A phenylalanine lies near the end of a β-strand in the target, a DUF4183 domain-containing protein from Clostridium kluyveri. A 78-residue minibinder pairs one of its own strands with that strand and lays a helix across the neighbouring sheet. The structures and effects described here are model predictions, plausible but untested by experiment.

Target sequence: MAGIKNFTNSTDKKLAITIYIRDGENPGNTAGTQQFSLDRFETKQITYGNARNIYLNGMNVVSMYDGQVTGEQKFIIQRGSPLDDLFNRNNHIWIKVIENLFDISSSND

Starting binder: MKRKLTEEEKEEVKKEIVQKIFDAQYKKYKEKGEPTKPIVTVPDGELKLRPESEDPPKFGTETLTGKLPNLDNIEVDE

A model of the two together, with the target as the first chain:
């Protein structure tokens, strides 16, 4: 069964999202990327990877408005790190803006 | 015959520019095992990757802010 997560855009800007797929369990190994968008305040359920590749190695979030870009990329170096737990122990990713920077958090539904 | 880009085409080019920057940084991490923090400059503005000031060895964060290039006067064939 592939990976499944809900992503919520808690901002009033359209976001372009890229997730990085882990190959197996080792963060050093990659299985490509997957891209989607979230309109303002939108939640999407995203099915990603495949039966062997259900973990994320990272993501980036991009907002473009009036020629201005704001983006953030987070990537996992060590399995079991706080970021690994954030992405891979929880099924819902929340994206909001704090002080003009993206804040990425997670919870379980 | 030449034409200007549509608004949809401009949006796609801008998305491609940003994603290529992030992909390059991710690839450098995978090849070297270390995050990198380059500064990228584009025409009519400065697009910079800004390093996280607190970058723990267990994961990395890269922040991108700036202006994207103006595509209004770009022309393509047909």
């Amino acid at each position: 069964m592939a990976g499944i997560k809900n992503f919520t855009n808690s901002t009033d800007k359209k976001l372009a999202i890229t997730i990085y797929i882990r190959d197996g369990e080792n963060p050093g190994n990659t299985a490509g990327t997957q891209q989607f968008s979230l309109d303002r305040f939108e939640t999407k359920q995203i099915t990603y990877g495949n039966a062997r590749n259900i973990y994320l190695n990272g993501m980036n979030v991009v907002s473009m408005y009036d020629g201005q870009v704001t983006g953030e990329q987070k990537f996992i170096i060590q399995r079991g790190s706080p970021l690994d737990d954030l992405f891979n122990r929880n099924n819902h990713i929340w994206i909001k803006v704090i002080e003009n920077l993206f804040d990425i958090s997670s919870s379980n539904d | 015959m030449k034409r200007k880009l549509t608004e949809e085409e401009k949006e796609e080019v801008k998305k491609e520019i940003v994603q290529k920057i992030f992909d390059a940084q991710y690839k450098k991490y995978k090849e070297k095992g270390e995050p990198t923090k380059p500064i990228v400059t584009v025409p009519d503005g400065e697009l910079k990757l800004r390093p996280e000031s607190e970058d723990p060895p267990k994961f990395g964060t890269e922040t991108l802010t700036g202006k994207l290039p103006n595509l209004d006067n770009i022309e393509v064939d047909e």

The phenylalanine is target F75, which the binder's Y26, Y29 and P35 initially touch. Each mutant is compared with its parent, the best design so far, and all substitutions are in the binder.

## Mutant 1: K15R

K15R increases predicted affinity and becomes the parent. In the binder's first helix, the lysine rests against target M64, whereas the arginine reaches target A16. Its longer side chain may cover this nonpolar patch better, although later models place it back on M64.

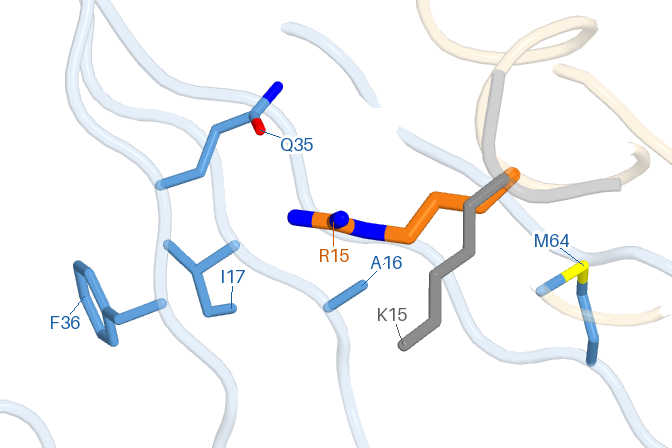
K15R near target A16 and M64, with the old side chain gray, the new one orange and target residues blue. Only one of the repeated predictions is pictured each time, with dashes for its possible hydrogen bonds; some don't hold up in repeat predictions, and the text doesn't count them.

## Mutant 2: K58Y

With K58Y, predicted affinity is essentially unchanged, so the lysine stays. Both residues begin the pairing strand, making backbone hydrogen bonds to target I77 and Q78 and touching Q78. Tyrosine also reaches target S81, but binder P57 loses target I77 and binder F59 loses target P82, which may offset the gain.

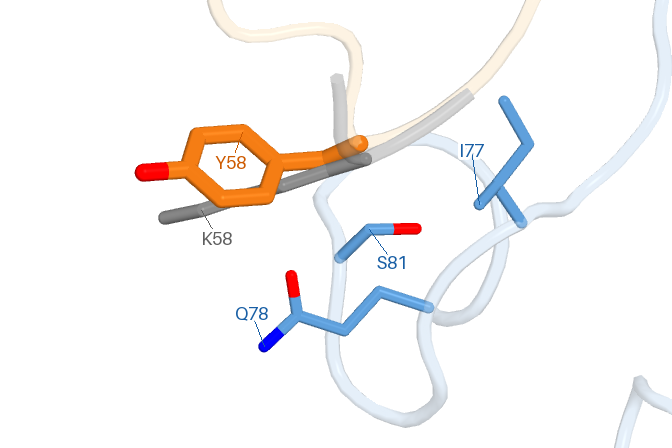
K58Y beside target I77, Q78 and S81.

## Mutant 3: P57G

Predicted affinity increases with P57G, which is carried forward. The proline, in the loop before the pairing strand, leans on target I77, while glycine only grazes I77 and Q78. Since contact is lost, the benefit may come from a freer backbone that lets the strand settle.

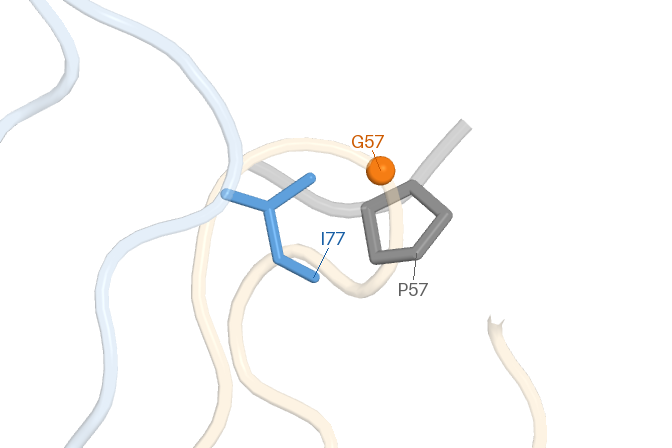
P57G next to target I77.

## Mutant 4: G60Y/L68S

G60Y/L68S increases predicted affinity, and both substitutions are kept. Y60 preserves the strand's backbone bond to target F75 and adds an aromatic ring against it. In the loop after the strand, serine gives up leucine's contacts with target M64 and V69 but stays bonded to the backbone of target G67, now also nestling against it. Binder V18 gains contact with M64. Either substitution, or both, could be responsible.

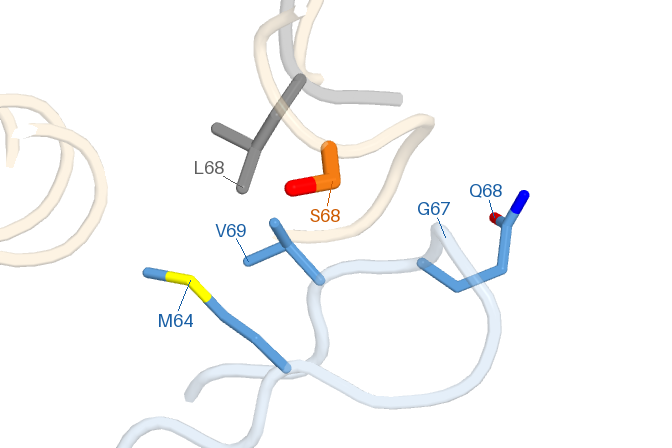
L68S among target M64, G67, Q68 and V69.

## Mutant 5: E62K

E62K decreases predicted affinity and is discarded. On the pairing strand, the glutamate side chain touches and hydrogen-bonds to target Q73; lysine retains only the backbone bond. Binder Y29 also loses target F75, though Y60 gains target I77. A long, positive side chain may fit poorly here.

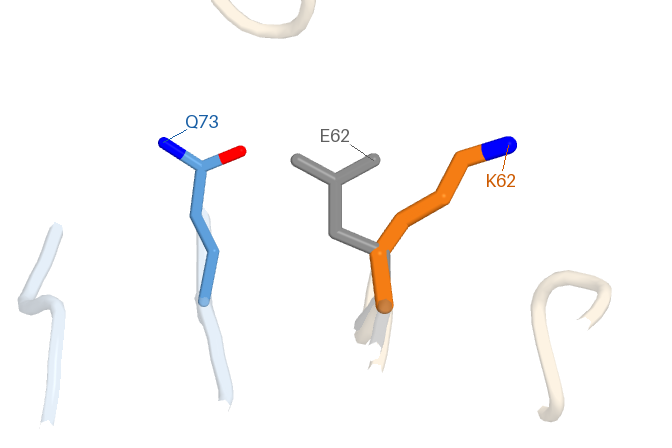
E62K opposite target Q73.

## Mutant 6: L47V

Predicted affinity decreases sharply with L47V, and the parent stands. From the binder's third strand, leucine reaches target V69, which the shorter valine hardly meets. Binder Y26 also loses its hydrogen bond to target N57, and E62 sits less closely against target Q73. Shortening the side chain probably leaves a hydrophobic gap.

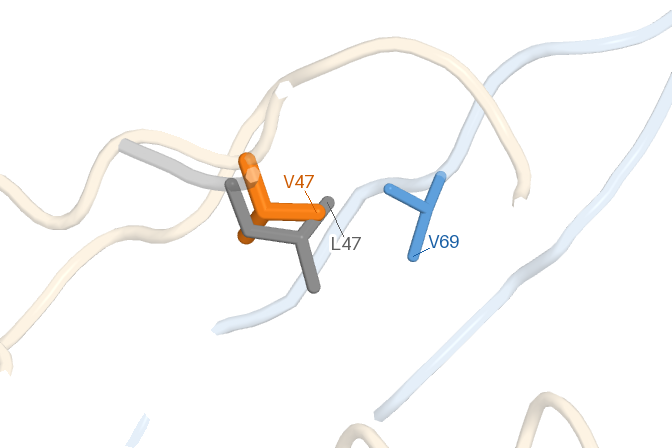
L47V facing target V69.

## Mutant 7: K30R

K30R makes no appreciable difference to predicted affinity and is not adopted. From the helix, either side chain donates hydrogen bonds to the backbone of target P27 and I76, so the two appear interchangeable.

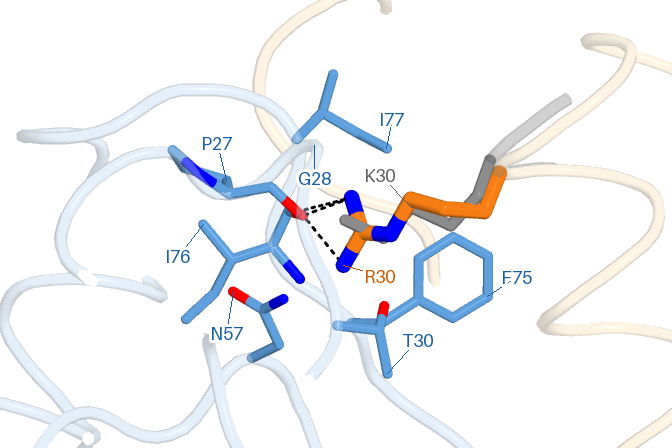
K30R near target P27, T30 and I76.

## Mutant 8: E11L/S68L

For E11L/S68L, predicted affinity decreases steeply, and neither substitution is kept. In the helix, E11 only brushes target M64, whereas leucine contacts target K14, A16 and M64. In the loop, L68 meets target T70 but loses serine's backbone bond to target G67.

New polar contacts form, including a salt bridge from binder E8 to target K14, yet binder V18 leaves M64 and binder Q19 leaves target T18. The binder seems to shift in its site, and the cost cannot be assigned to one substitution.

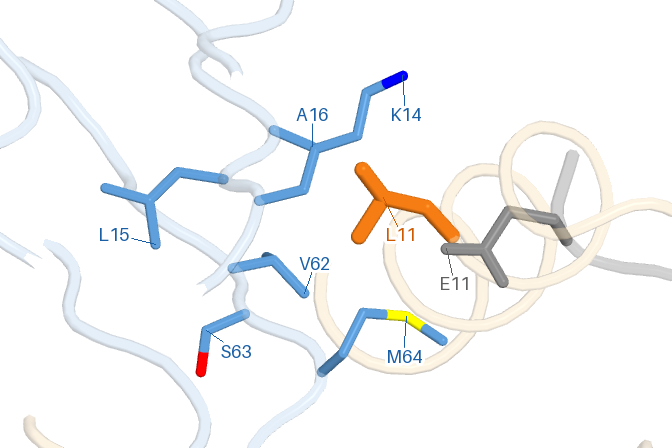
E11L near target K14, A16 and M64.

## Mutant 9: K58F

K58F decreases predicted affinity, so lysine remains. Phenylalanine keeps the backbone bonds to target I77 and Q78, touches Q78 and S81, and adds a backbone hydrogen bond to S81. These contacts do not explain the decrease. Perhaps this polar spot tolerates lysine's charge or tyrosine's hydroxyl better than a bare ring.

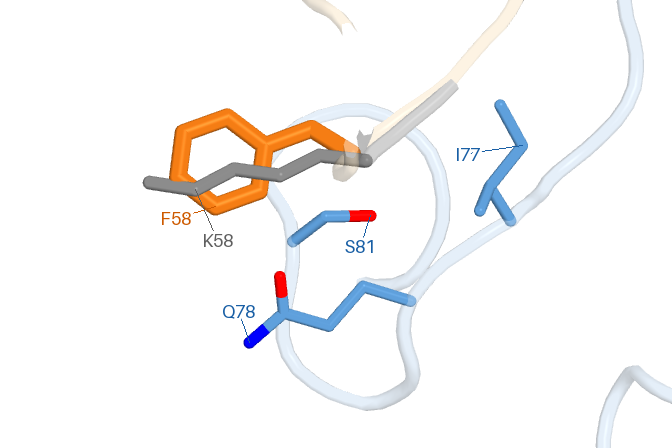
K58F beside target I77, Q78 and S81.

## Mutant 10: P56S

Predicted affinity holds steady with P56S, and the parent is retained. This loop proline only skims target I77, and serine makes no lasting contact, so the position seems to contribute little.

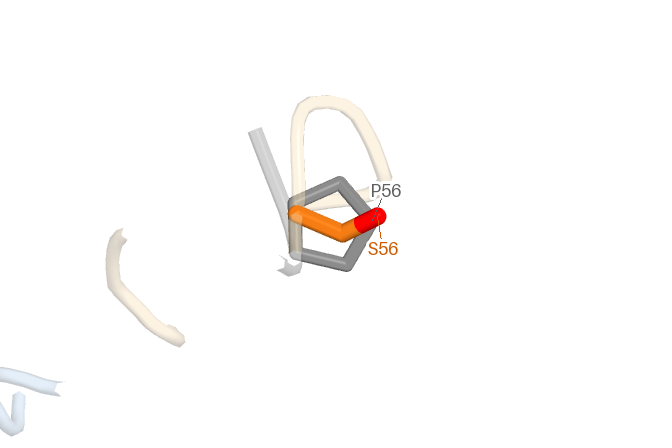
P56S, with no target residue close enough to be drawn.

## Mutant 11: Y29V/P38M/E62T

Y29V/P38M/E62T increases predicted affinity and becomes the parent. In the helix, valine touches target F75 as tyrosine did. Position 38, on the second strand, has no stable target contact before or after. T62 keeps the backbone bond to target Q73 but trades glutamate's side-chain contacts there for contact with F75, while binder Y60 extends to target I77.

Smaller side chains may fit together better around F75, though no substitution is tested alone. The side-chain bond to Q73 is evidently dispensable in this combination.

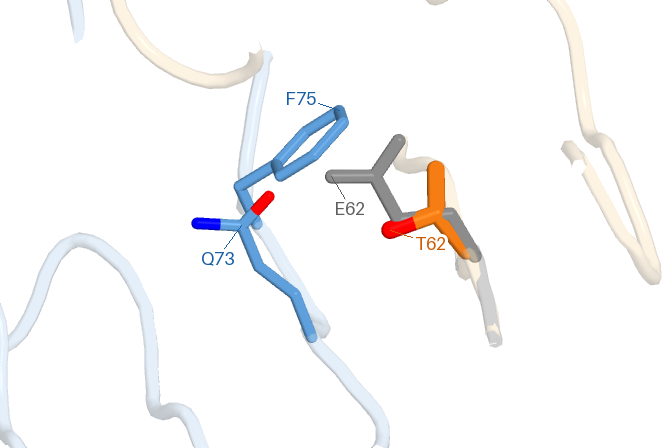
E62T beside target Q73 and F75.

## Mutant 12: L47I

L47I leaves predicted affinity about level, so leucine stays. Isoleucine maintains the contact with target V69, although the hydrogen bonds from binder Y26 to target N57 and from binder K30 to target P27 disappear. Because the N57 bond is lost with both isoleucine and valine, valine's penalty more likely reflects its shorter reach.

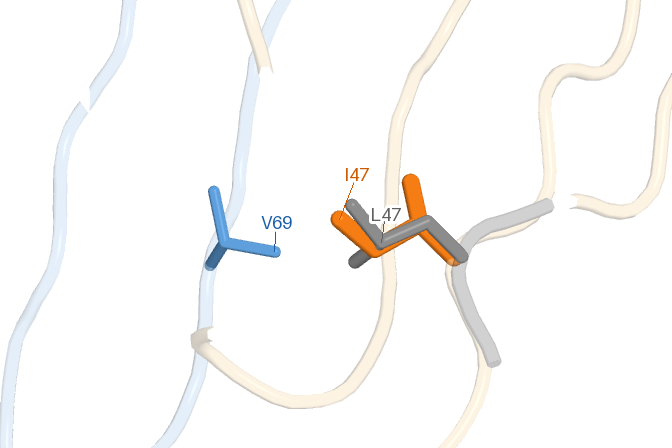
L47I facing target V69.

## Mutant 13: S68F

A large decrease in predicted affinity follows S68F, which is dropped. The ring keeps the backbone bond to target G67 and adds contacts with target M64 and V69. However, binder L47 loses V69, and the hydrogen bonds from binder Q19 and Y26 to target N60 and N57 break. Bulk in this loop may displace more useful contacts, consistent with both mutants that exchange serine and leucine here.

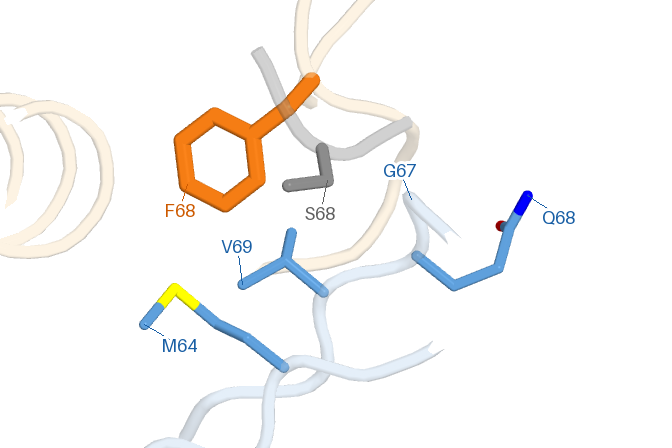
S68F among target M64, G67, Q68 and V69.

## Mutant 14: R15Y

With R15Y, predicted affinity barely moves, and arginine is retained. Arginine lies against target M64 in this parent, while tyrosine spreads over target A16, V62 and M64. The patch accommodates a ring, but the wider coverage brings no evident benefit.

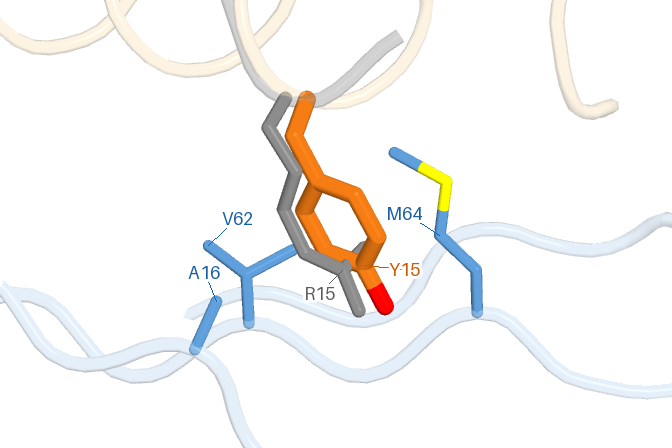
R15Y over target A16, V62 and M64.

## Mutant 15: Q25N/K58F/T65I

Q25N/K58F/T65I decreases predicted affinity and is set aside. In the helix, asparagine keeps glutamine's contact with target F75 and adds a hydrogen bond to target Q73. F58 again adds contact with target S81. On the pairing strand, position 65 scarcely reaches target V69 as either residue, though binder V18 now touches V69. K58F, unfavorable alone, may account for the decrease.

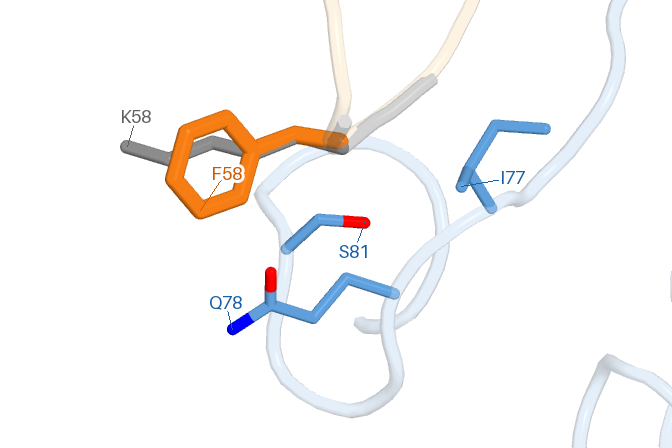
K58F from the triple mutant, with target I77, Q78 and S81.

## Mutant 16: V29I/K58F/S68T

Predicted affinity decreases with V29I/K58F/S68T, leaving the parent in place. I29 touches target F75 as valine does, and F58 once more reaches target S81. T68 keeps serine's contacts and adds hydrogen bonds to the backbone of target G67 and Q68. Binder Y60 loses its ring contact with F75, possibly through crowding by isoleucine. With K58F present, the other substitutions cannot be judged separately.

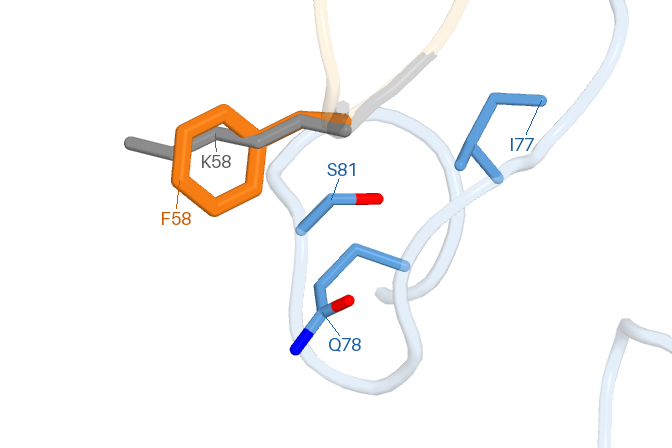
K58F from this mutant, near target I77, Q78 and S81.

## Mutant 17: T61N

T61N has little effect on predicted affinity and is not carried forward. On the pairing strand, threonine rests against target E72 and K74 and hydrogen-bonds to K74. Asparagine keeps only the hydrogen bond, suggesting that the lost packing matters little.

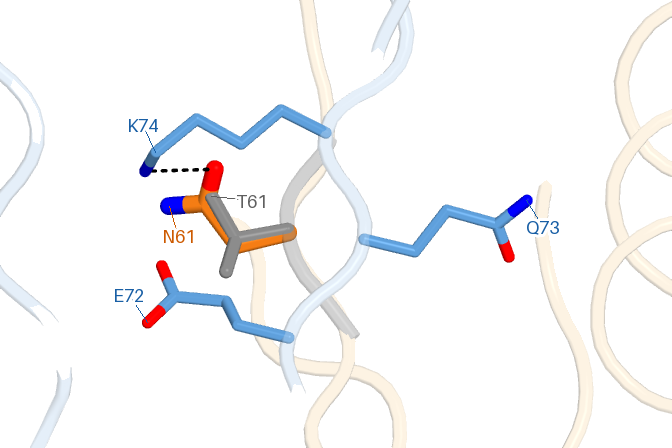
T61N near target E72, Q73 and K74.

## The final design

The best design is mutant 11, which carries K15R/Y29V/P38M/P57G/G60Y/E62T/L68S. Its predicted affinity is much higher than that of the starting binder, and its interface is modelled with confidence.

Final binder: MKRKLTEEEKEEVKREIVQKIFDAQYKKVKEKGEPTKMIVTVPDGELKLRPESEDPGKFYTTTLTGKSPNLDNIEVDE

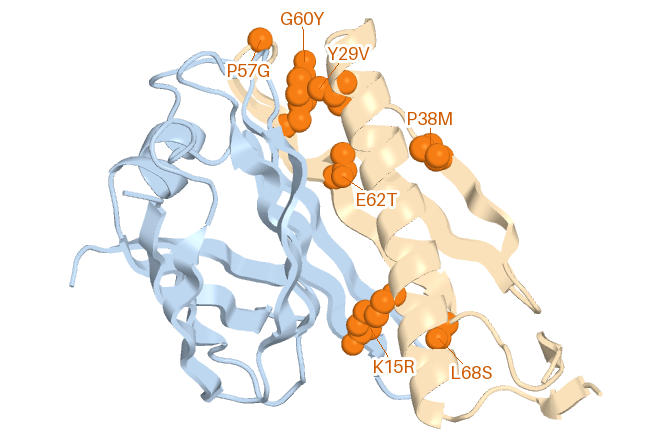
The final complex, with the target pale blue, the binder pale orange and side chains that differ from the start as orange spheres.

## What the target wants

The predictions favor a binder strand, spanning positions 58 to 68, whose backbone pairs with the target from Q78 back to G67. Target F75 is best surrounded by binder Q25, Y26, V29, Y60 and T62, a mixture of rings and smaller side chains. Binder F22 covers the sheet around target V62 and G71, F59 meets target P82 and L83, and Q19 and D23 supply hydrogen bonds around target Y20. F22, F59, Q19 and D23 are never varied, so their importance is inferred from contacts alone.

Elsewhere on the binder, the models favor leucine or isoleucine at 47 to reach target V69, arginine or tyrosine at 15, flexible glycine at 57 and small serine at 68. Lysine or arginine serves at 30, and threonine or asparagine at 61. They disfavor valine at 47, phenylalanine at 58, lysine at 62 and bulky hydrophobic residues at 68. Added contacts alone are a poor guide to predicted affinity, especially when they displace existing ones.